Student: The target is a response regulator transcription factor from an unclassified Dyadobacter, possibly just one domain of it.

Target sequence: MLTSRECEIIRLIALGLPTRVIADRMCISIETVKSHRKNIIRKIPDLTDSPKALLEFAIAFEKEREKSL

Starting nanobody, numbered sequentially: EVQLVESGGGLVEAGGSLRLSCVASGLTFKLYLMAWFRQVPGQEREFVSHINALDSRTYYADSVKGRFTISRDNAKNAMYLQMNELKPDDTAVYYCAAELAGDYLPFRPSDFSFWGQGTQVTVSS

This is the structural model for those sequences.
Amino acid sequence: MLTSRECEIIRLIALGLPTRVIADRMCISIETVKSHRKNIIRKIPDLTDSPKALLEFAIAFEKEREKSL
Amino acid sequence: EVQLVESGGGLVEAGGSLRLSCVASGLTFKLYLMAWFRQVPGQEREFVSHINALDSRTYYADSVKGRFTISRDNAKNAMYLQMNELKPDDTAVYYCAAELAGDYLPFRPSDFSFWGQGTQVTVSS
Repeated sequence: MLTSRECEIIRLIALGLPTRVIADRMCISIETVKSHRKNIIRKIPDLTDSPKALLEFAIAFEKEREKSL
Repeated sequence: EVQLVESGGGLVEAGGSLRLSCVASGLTFKLYLMAWFRQVPGQEREFVSHINALDSRTYYADSVKGRFTISRDNAKNAMYLQMNELKPDDTAVYYCAAELAGDYLPFRPSDFSFWGQGTQVTVSS
């Protein structure tokens, strides 16, 4: 199960925002953002730990969320 | 467009077995929690079982625990319900439902965004 903060991180990654901007928007440290990213990667089956893979996942995930809006 | 299509329903004698299938299209199946609900005319939809998207953890209503087994095959965009030791009280229309992985576990009909049209299961005594 994803946490509320992890869901927020996914939305911001899908917008293409760099880690520093995400941290600023969420009012948390860059290290906390990196920790959330690691937790997301651990929870998603077969998700490679790379910036490209996480970006592609986040975009795909947000496209799925939009289907119910 | 999202579609969920149930199949495998039918008429079976008490004590028998049926296997239901739900095939999904128009969504990235592996990211969805999948569920079975059932409904008797004049009653609200009742939770039967669900299987989580990310860890495939399963949950069952007490009335079916030990008799029903939910499973999924992400490669086939499919979810299944193996129903054993069927009882007349299991007679209902069975619905497939889907909800994107999130920060909550959905159990109520209002928690699910996508629904199939249902398949009739009738268990005779």

Tutor: All structures and binding effects here are computed predictions, not measurements.

Student: What happens with S113R and F114L in the binder's CDR3? Ser113 grazes the target's Ser68, and Phe114 packs against its Lys67 and Ser68.

Tutor: This variant ranks far worse than the start. Arg113 rests on Ser68 and the binder's Val2 reaches Lys67, but Leu114 hardly meets the target. Losing the broad aromatic surface may be the cost, though the two mutations can't be separated.

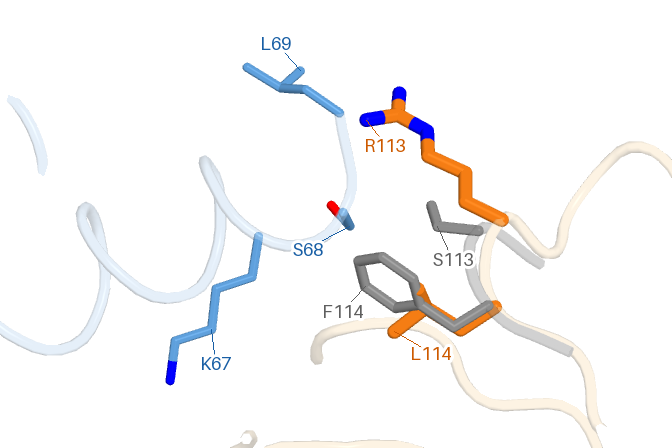
S113R and F114L near target Lys67, Ser68 and Leu69, with old side chains gray, new ones orange and target residues blue. Each close-up shows one of several predicted models, with close polar atoms joined by dashes; a bond that most other predictions lack is treated as absent in the text.

Student: In CDR1, Gly26 makes a backbone hydrogen bond to target Lys67, and Leu31 lies against target Phe57. What about G26Y with L31S?

Tutor: The pair is predicted to diminish binding sharply, and no reliable pose emerges. Serine may be too small and polar for Phe57, or tyrosine may disturb a turn that needs glycine.

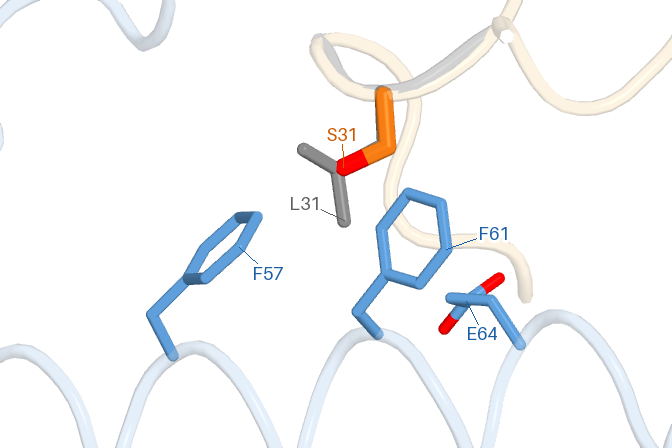
L31S, overlaid on the earlier pose, near target Phe57, Phe61 and Glu64.

Student: And T28R? The binder's Thr28 packs on target Glu64 and hydrogen-bonds to it through both backbone and side chain.

Tutor: It ranks far worse, with the binder's placement uncertain. Arginine could in principle pair with glutamate, but its long side chain may not fit such close quarters.

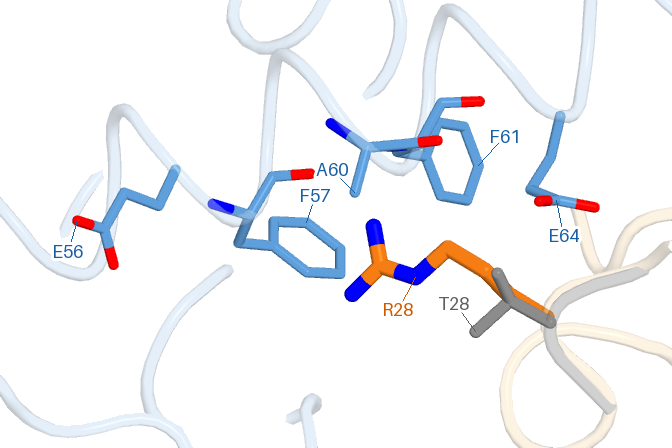
T28R, overlaid on the earlier pose, near target Phe57, Ala60 and Glu64.

Student: How do L31K and Y32G fare? Leu31 touches the target's Phe57, while Tyr32 packs on and hydrogen-bonds to its Glu64.

Tutor: Far worse, and without a dependable pose. Lysine brings charge to an aromatic patch and glycine removes a whole ring, so either could be responsible.

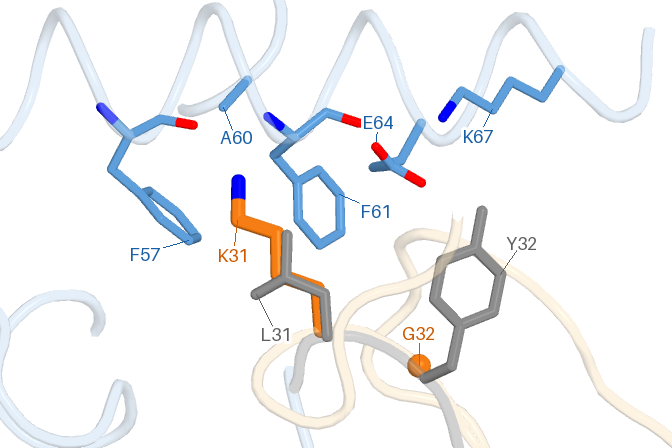
L31K and Y32G, overlaid on the earlier pose, near target Phe57, Phe61 and Glu64.

Student: Next are L54T and D103E. CDR2's Leu54 packs on target Leu2 and Ile44. CDR3's Asp103 sits against target Thr3 and Ser4, hydrogen-bonding to the latter.

Tutor: Predicted binding falls steeply. Glu103 keeps those contacts and adds hydrogen bonds to the backbone of Leu2 and Ser4, but Thr54 only brushes the target's Met1, Lys43 and Pro45. The lost hydrophobic packing may outweigh the added bonds.

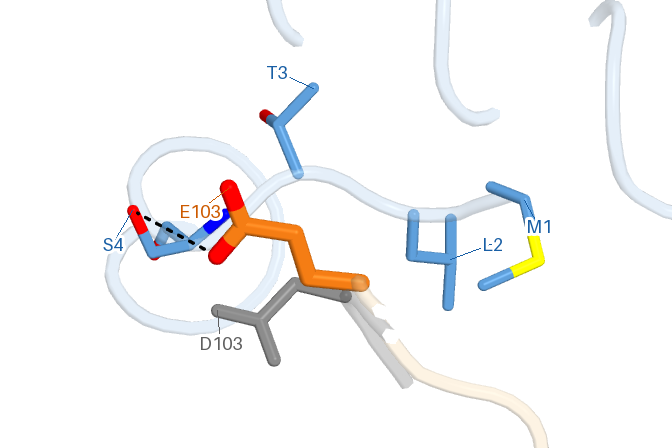
D103E beside target Leu2, Thr3 and Ser4.

Student: What if D103Y alone replaces that aspartate on the target's Thr3 and Ser4?

Tutor: The variant ranks far worse. Tyr103 packs on both, reaches target Cys7 and bonds backbone to backbone with Leu2, but loses the Ser4 hydrogen bond. Its bulk may suit this spot poorly.

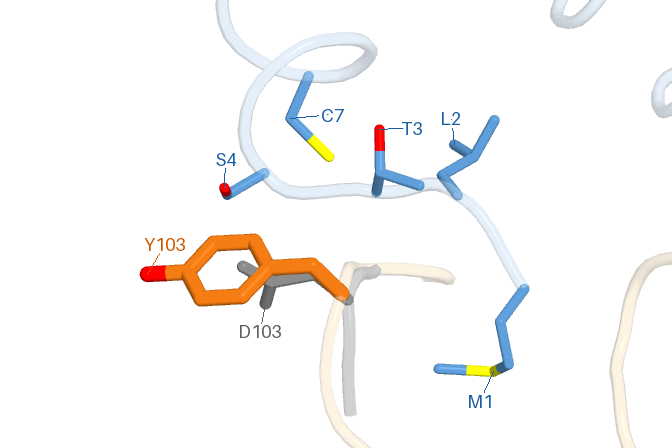
D103Y beside target Thr3, Ser4 and Cys7.

Student: And L31N with A101V? Leu31 rests on target Phe57, and CDR3's Ala101 lightly touches target Leu2 and Phe61.

Tutor: They rank far below the start, which remains the best design so far. The pose is unresolved, so I can only suggest that asparagine is too polar for Phe57 or that valine crowds the loop.

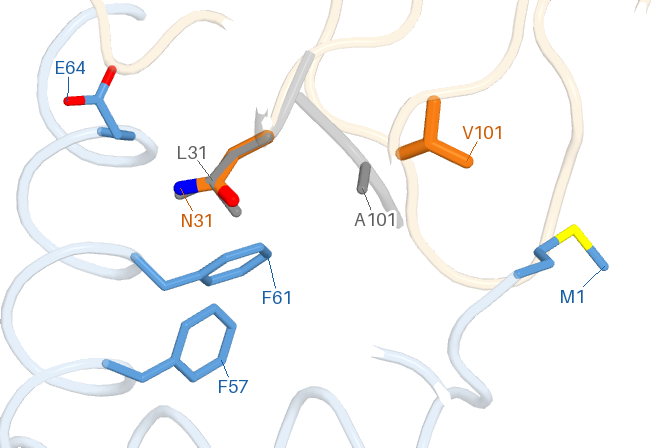
L31N and A101V, overlaid on the earlier pose, near target Met1, Phe57 and Phe61.

Student: What about T28I and L54F? Thr28 bonds to the target's Glu64, and Leu54 covers its Leu2 and Ile44.

Tutor: This variant ranks better and becomes the best design so far. Ile28 gives up the side-chain hydrogen bond but keeps the backbone bond and packing. Phe54 extends its contacts to target Pro45. Fuller hydrophobic coverage is a plausible reason, though neither mutation can be credited alone.

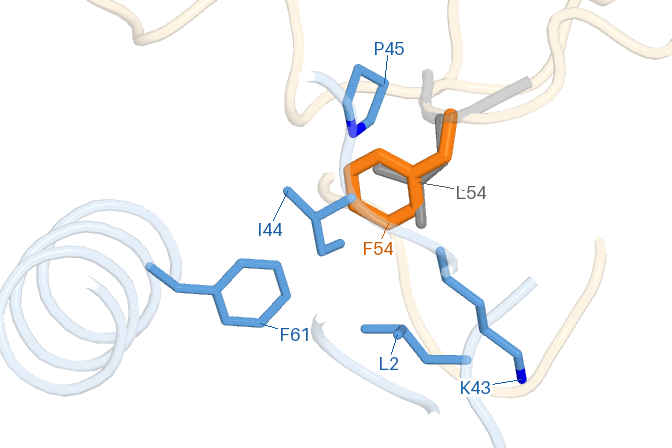
L54F beside target Leu2, Ile44 and Pro45.

Student: On that design, what do Y32W and N52R do? Tyr32 packs on and bonds to target Glu64, while CDR2's Asn52 has no steady contact.

Tutor: They are predicted to boost binding, and both carry forward. Trp32 keeps both interactions, and Arg52 grazes target Met1. The binder's Ser113 gains a hydrogen bond to target Ser68 as Phe114 loses contact with it. Tryptophan's larger ring may help, but the contacts don't single out a cause.

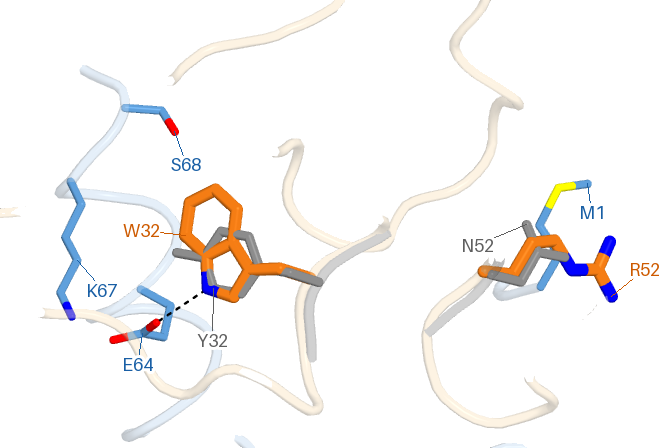
Y32W and N52R with target Met1, Glu64, Lys67 and Ser68.

Student: Now I28V and L100V. Ile28 meets the target's Glu64, and CDR3's Leu100 packs across its Phe61, Glu64 and Arg65.

Tutor: The result ranks far worse than the best design so far, with no trustworthy pose. Each mutation removes just one carbon, so reach may matter along this helical surface.

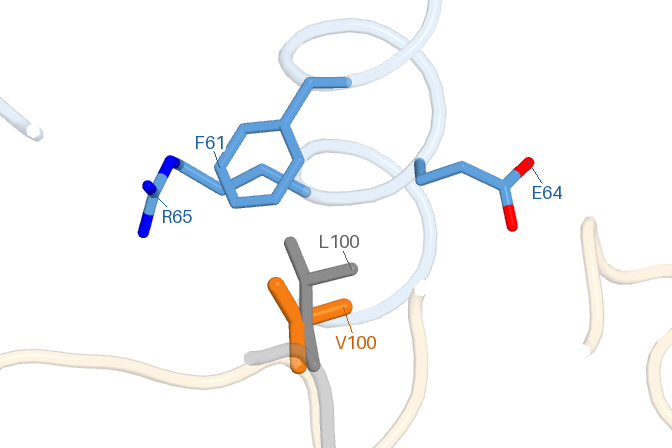
L100V, overlaid on the earlier pose, near target Phe61, Glu64 and Arg65.

Student: The binder's Gly102 bonds backbone to backbone with target Leu2. What does G102P do?

Tutor: It ranks worse. Pro102 only skims the target's Met1 and Leu2, although the binder's Ala101 now packs on target Phe61. Proline lacks an amide hydrogen and restricts the backbone, either of which could explain the lost bond.

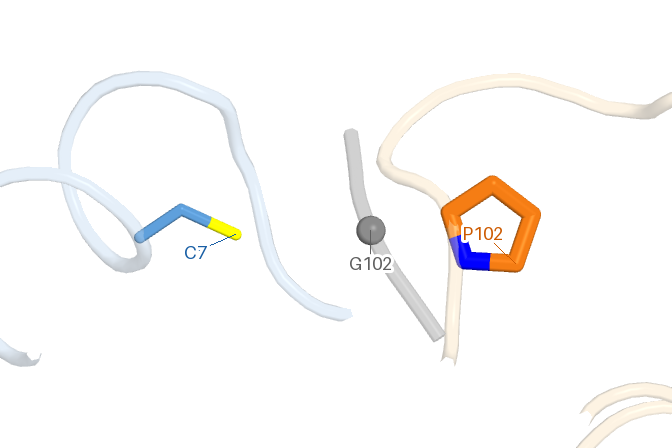
G102P shown with target Cys7.

Student: And F114Y, where the binder's phenylalanine lies against target Lys67?

Tutor: It is predicted to diminish binding. Tyr114 keeps that packing and hydrogen-bonds to the Lys67 backbone, while the binder's Trp32 and Ser113 add packing on Lys67 and Ser68, respectively. These contacts don't explain the decline.

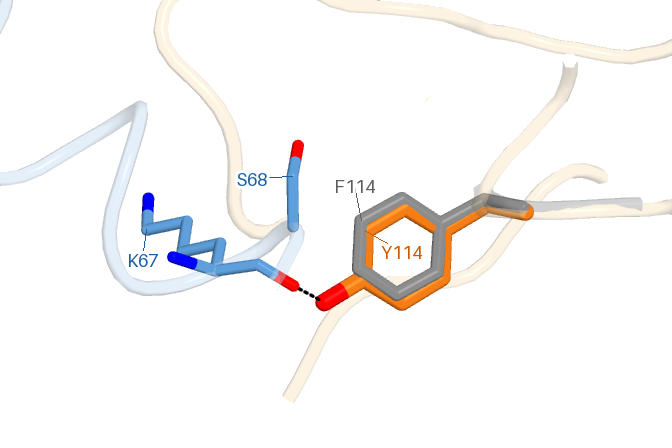
F114Y beside target Lys67 and Ser68.

Student: What about D103P? Asp103 still packs on target Thr3 and Ser4 and hydrogen-bonds to Ser4.

Tutor: It ranks better and joins the best design so far. Pro103 keeps the packing without the hydrogen bond, and the binder's Arg52 settles onto target Met1. Tyrosine also lost that bond yet ranked far worse, so proline's compact shape or its stiffening of the loop may be what helps.

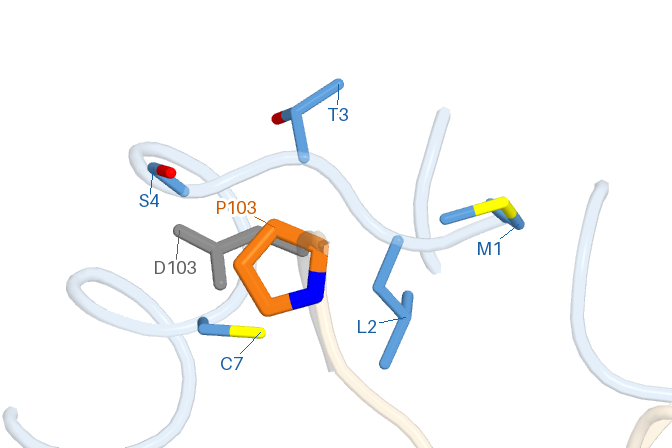
D103P beside target Leu2, Thr3 and Ser4.

Student: How about L31Y with P103K? Leu31 now touches the target's Phe57 and Phe61, and Pro103 its Thr3 and Ser4.

Tutor: A large drop in binding is predicted, and the binder's position is unclear. Tyrosine may overfill the space by the phenylalanines, or flexible lysine may undo proline's restraint.

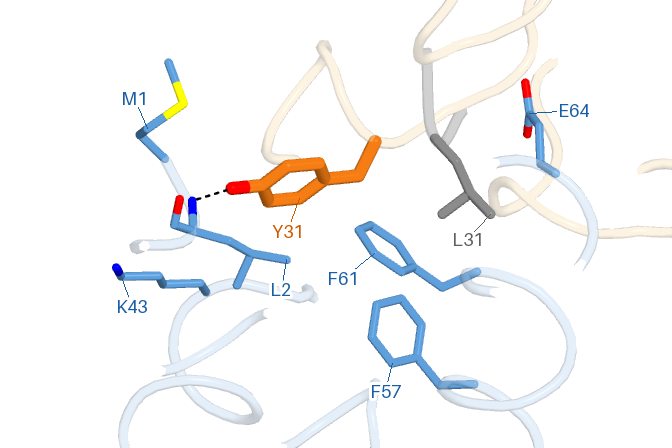
L31Y near target Phe57, Phe61 and Glu64.

Student: What happens with F54G, given the ring's contacts with target Leu2, Ile44 and Pro45?

Tutor: It ranks far worse. Gly54 scarcely reaches the target's Lys43 and Pro45, and the binder's Arg52 loses its packing on Met1, although its Lys30 bonds to the Pro45 backbone. This single mutation suggests that covering the hydrophobic patch matters greatly.

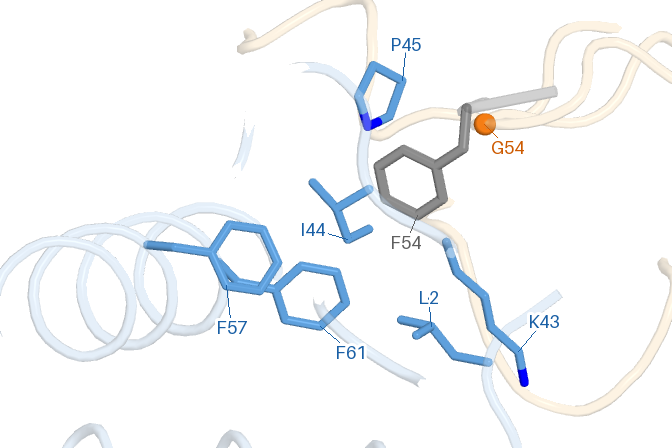
F54G near target Leu2, Lys43, Ile44 and Pro45.

Student: And I28A with L105F? Ile28 packs on target Glu64 and bonds to it through the backbone, while CDR3's Leu105 rests on target Met1.

Tutor: This pair also ranks far worse, leaving no credible pose. Alanine may offer Glu64 too little surface, or phenylalanine may crowd Met1.

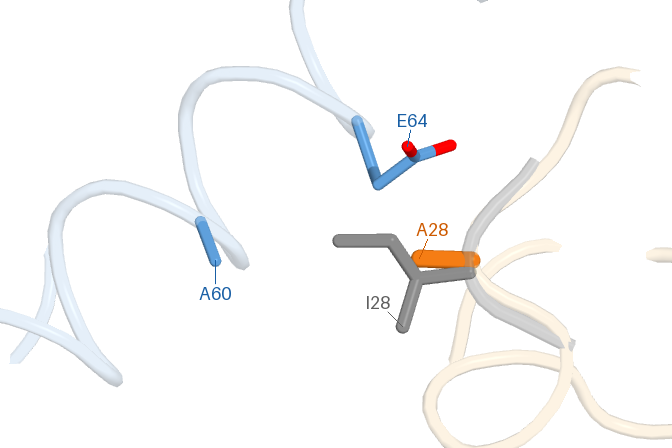
I28A, overlaid on the earlier pose, near target Ala60 and Glu64.

Student: What do F54I and A101L do? Phe54 spans the target's Leu2, Ile44 and Pro45, and Ala101 just touches its Phe61.

Tutor: The variant ranks worse. Leu101 packs on target Met1, Leu2 and Phe61, but Ile54 loses Leu2 and the binder's Leu31 loses Phe61. The larger residue at 101 may displace its neighbors, or isoleucine may cover less than the ring did.

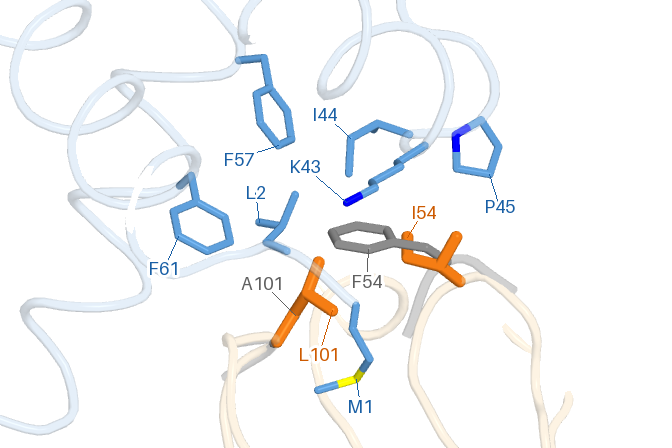
F54I and A101L near target Met1, Leu2, Ile44, Pro45 and Phe61.

Student: Which design is best overall?

Tutor: The one carrying T28I, Y32W, N52R, L54F and D103P. It ranks far better than the start, and its interface is predicted with confidence.

Final sequence: EVQLVESGGGLVEAGGSLRLSCVASGLIFKLWLMAWFRQVPGQEREFVSHIRAFDSRTYYADSVKGRFTISRDNAKNAMYLQMNELKPDDTAVYYCAAELAGPYLPFRPSDFSFWGQGTQVTVSS

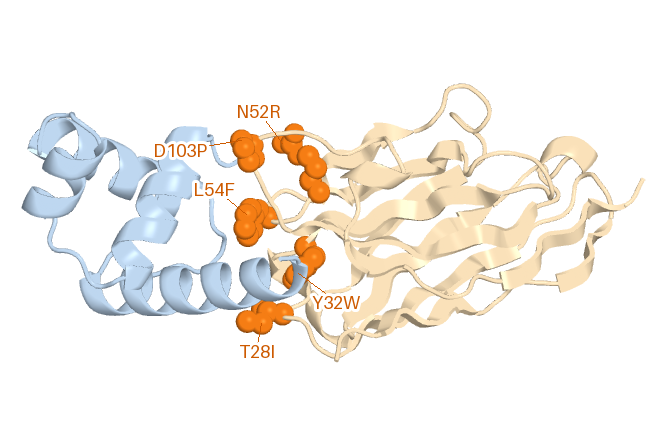
The final complex, with the target pale blue, the binder pale orange and side chains that differ from the start as orange spheres.

Student: So what does this target want from a binder?

Tutor: The predictions favor well-fitted hydrophobic side chains on two surfaces. Along the target's Phe57 to Arg65, these are the binder's Leu31 and Leu100, with Ile28 and Trp32 packing on and hydrogen-bonding to Glu64. At the target's Leu2, Ile44 and Pro45, a large nonpolar residue such as Phe54 is favored.

Nearby, compact Pro103 suits the target's Thr3 and Ser4, with the binder's Tyr104 bonding to Ser4 and its Arg52 and Leu105 covering Met1. At the other edge, the binder's Gly26 and Phe114 meet target Lys67, and Ser113 bonds to Ser68.

The predictions argue against arginine at binder position 28, glycine at 54, proline at 102 and tyrosine at 103 or 114. Replacing Leu31 or shortening Ile28 or Leu100 also looks unfavorable, though that evidence comes only from paired mutations. Extra hydrogen bonds alone are no guarantee of better predicted binding.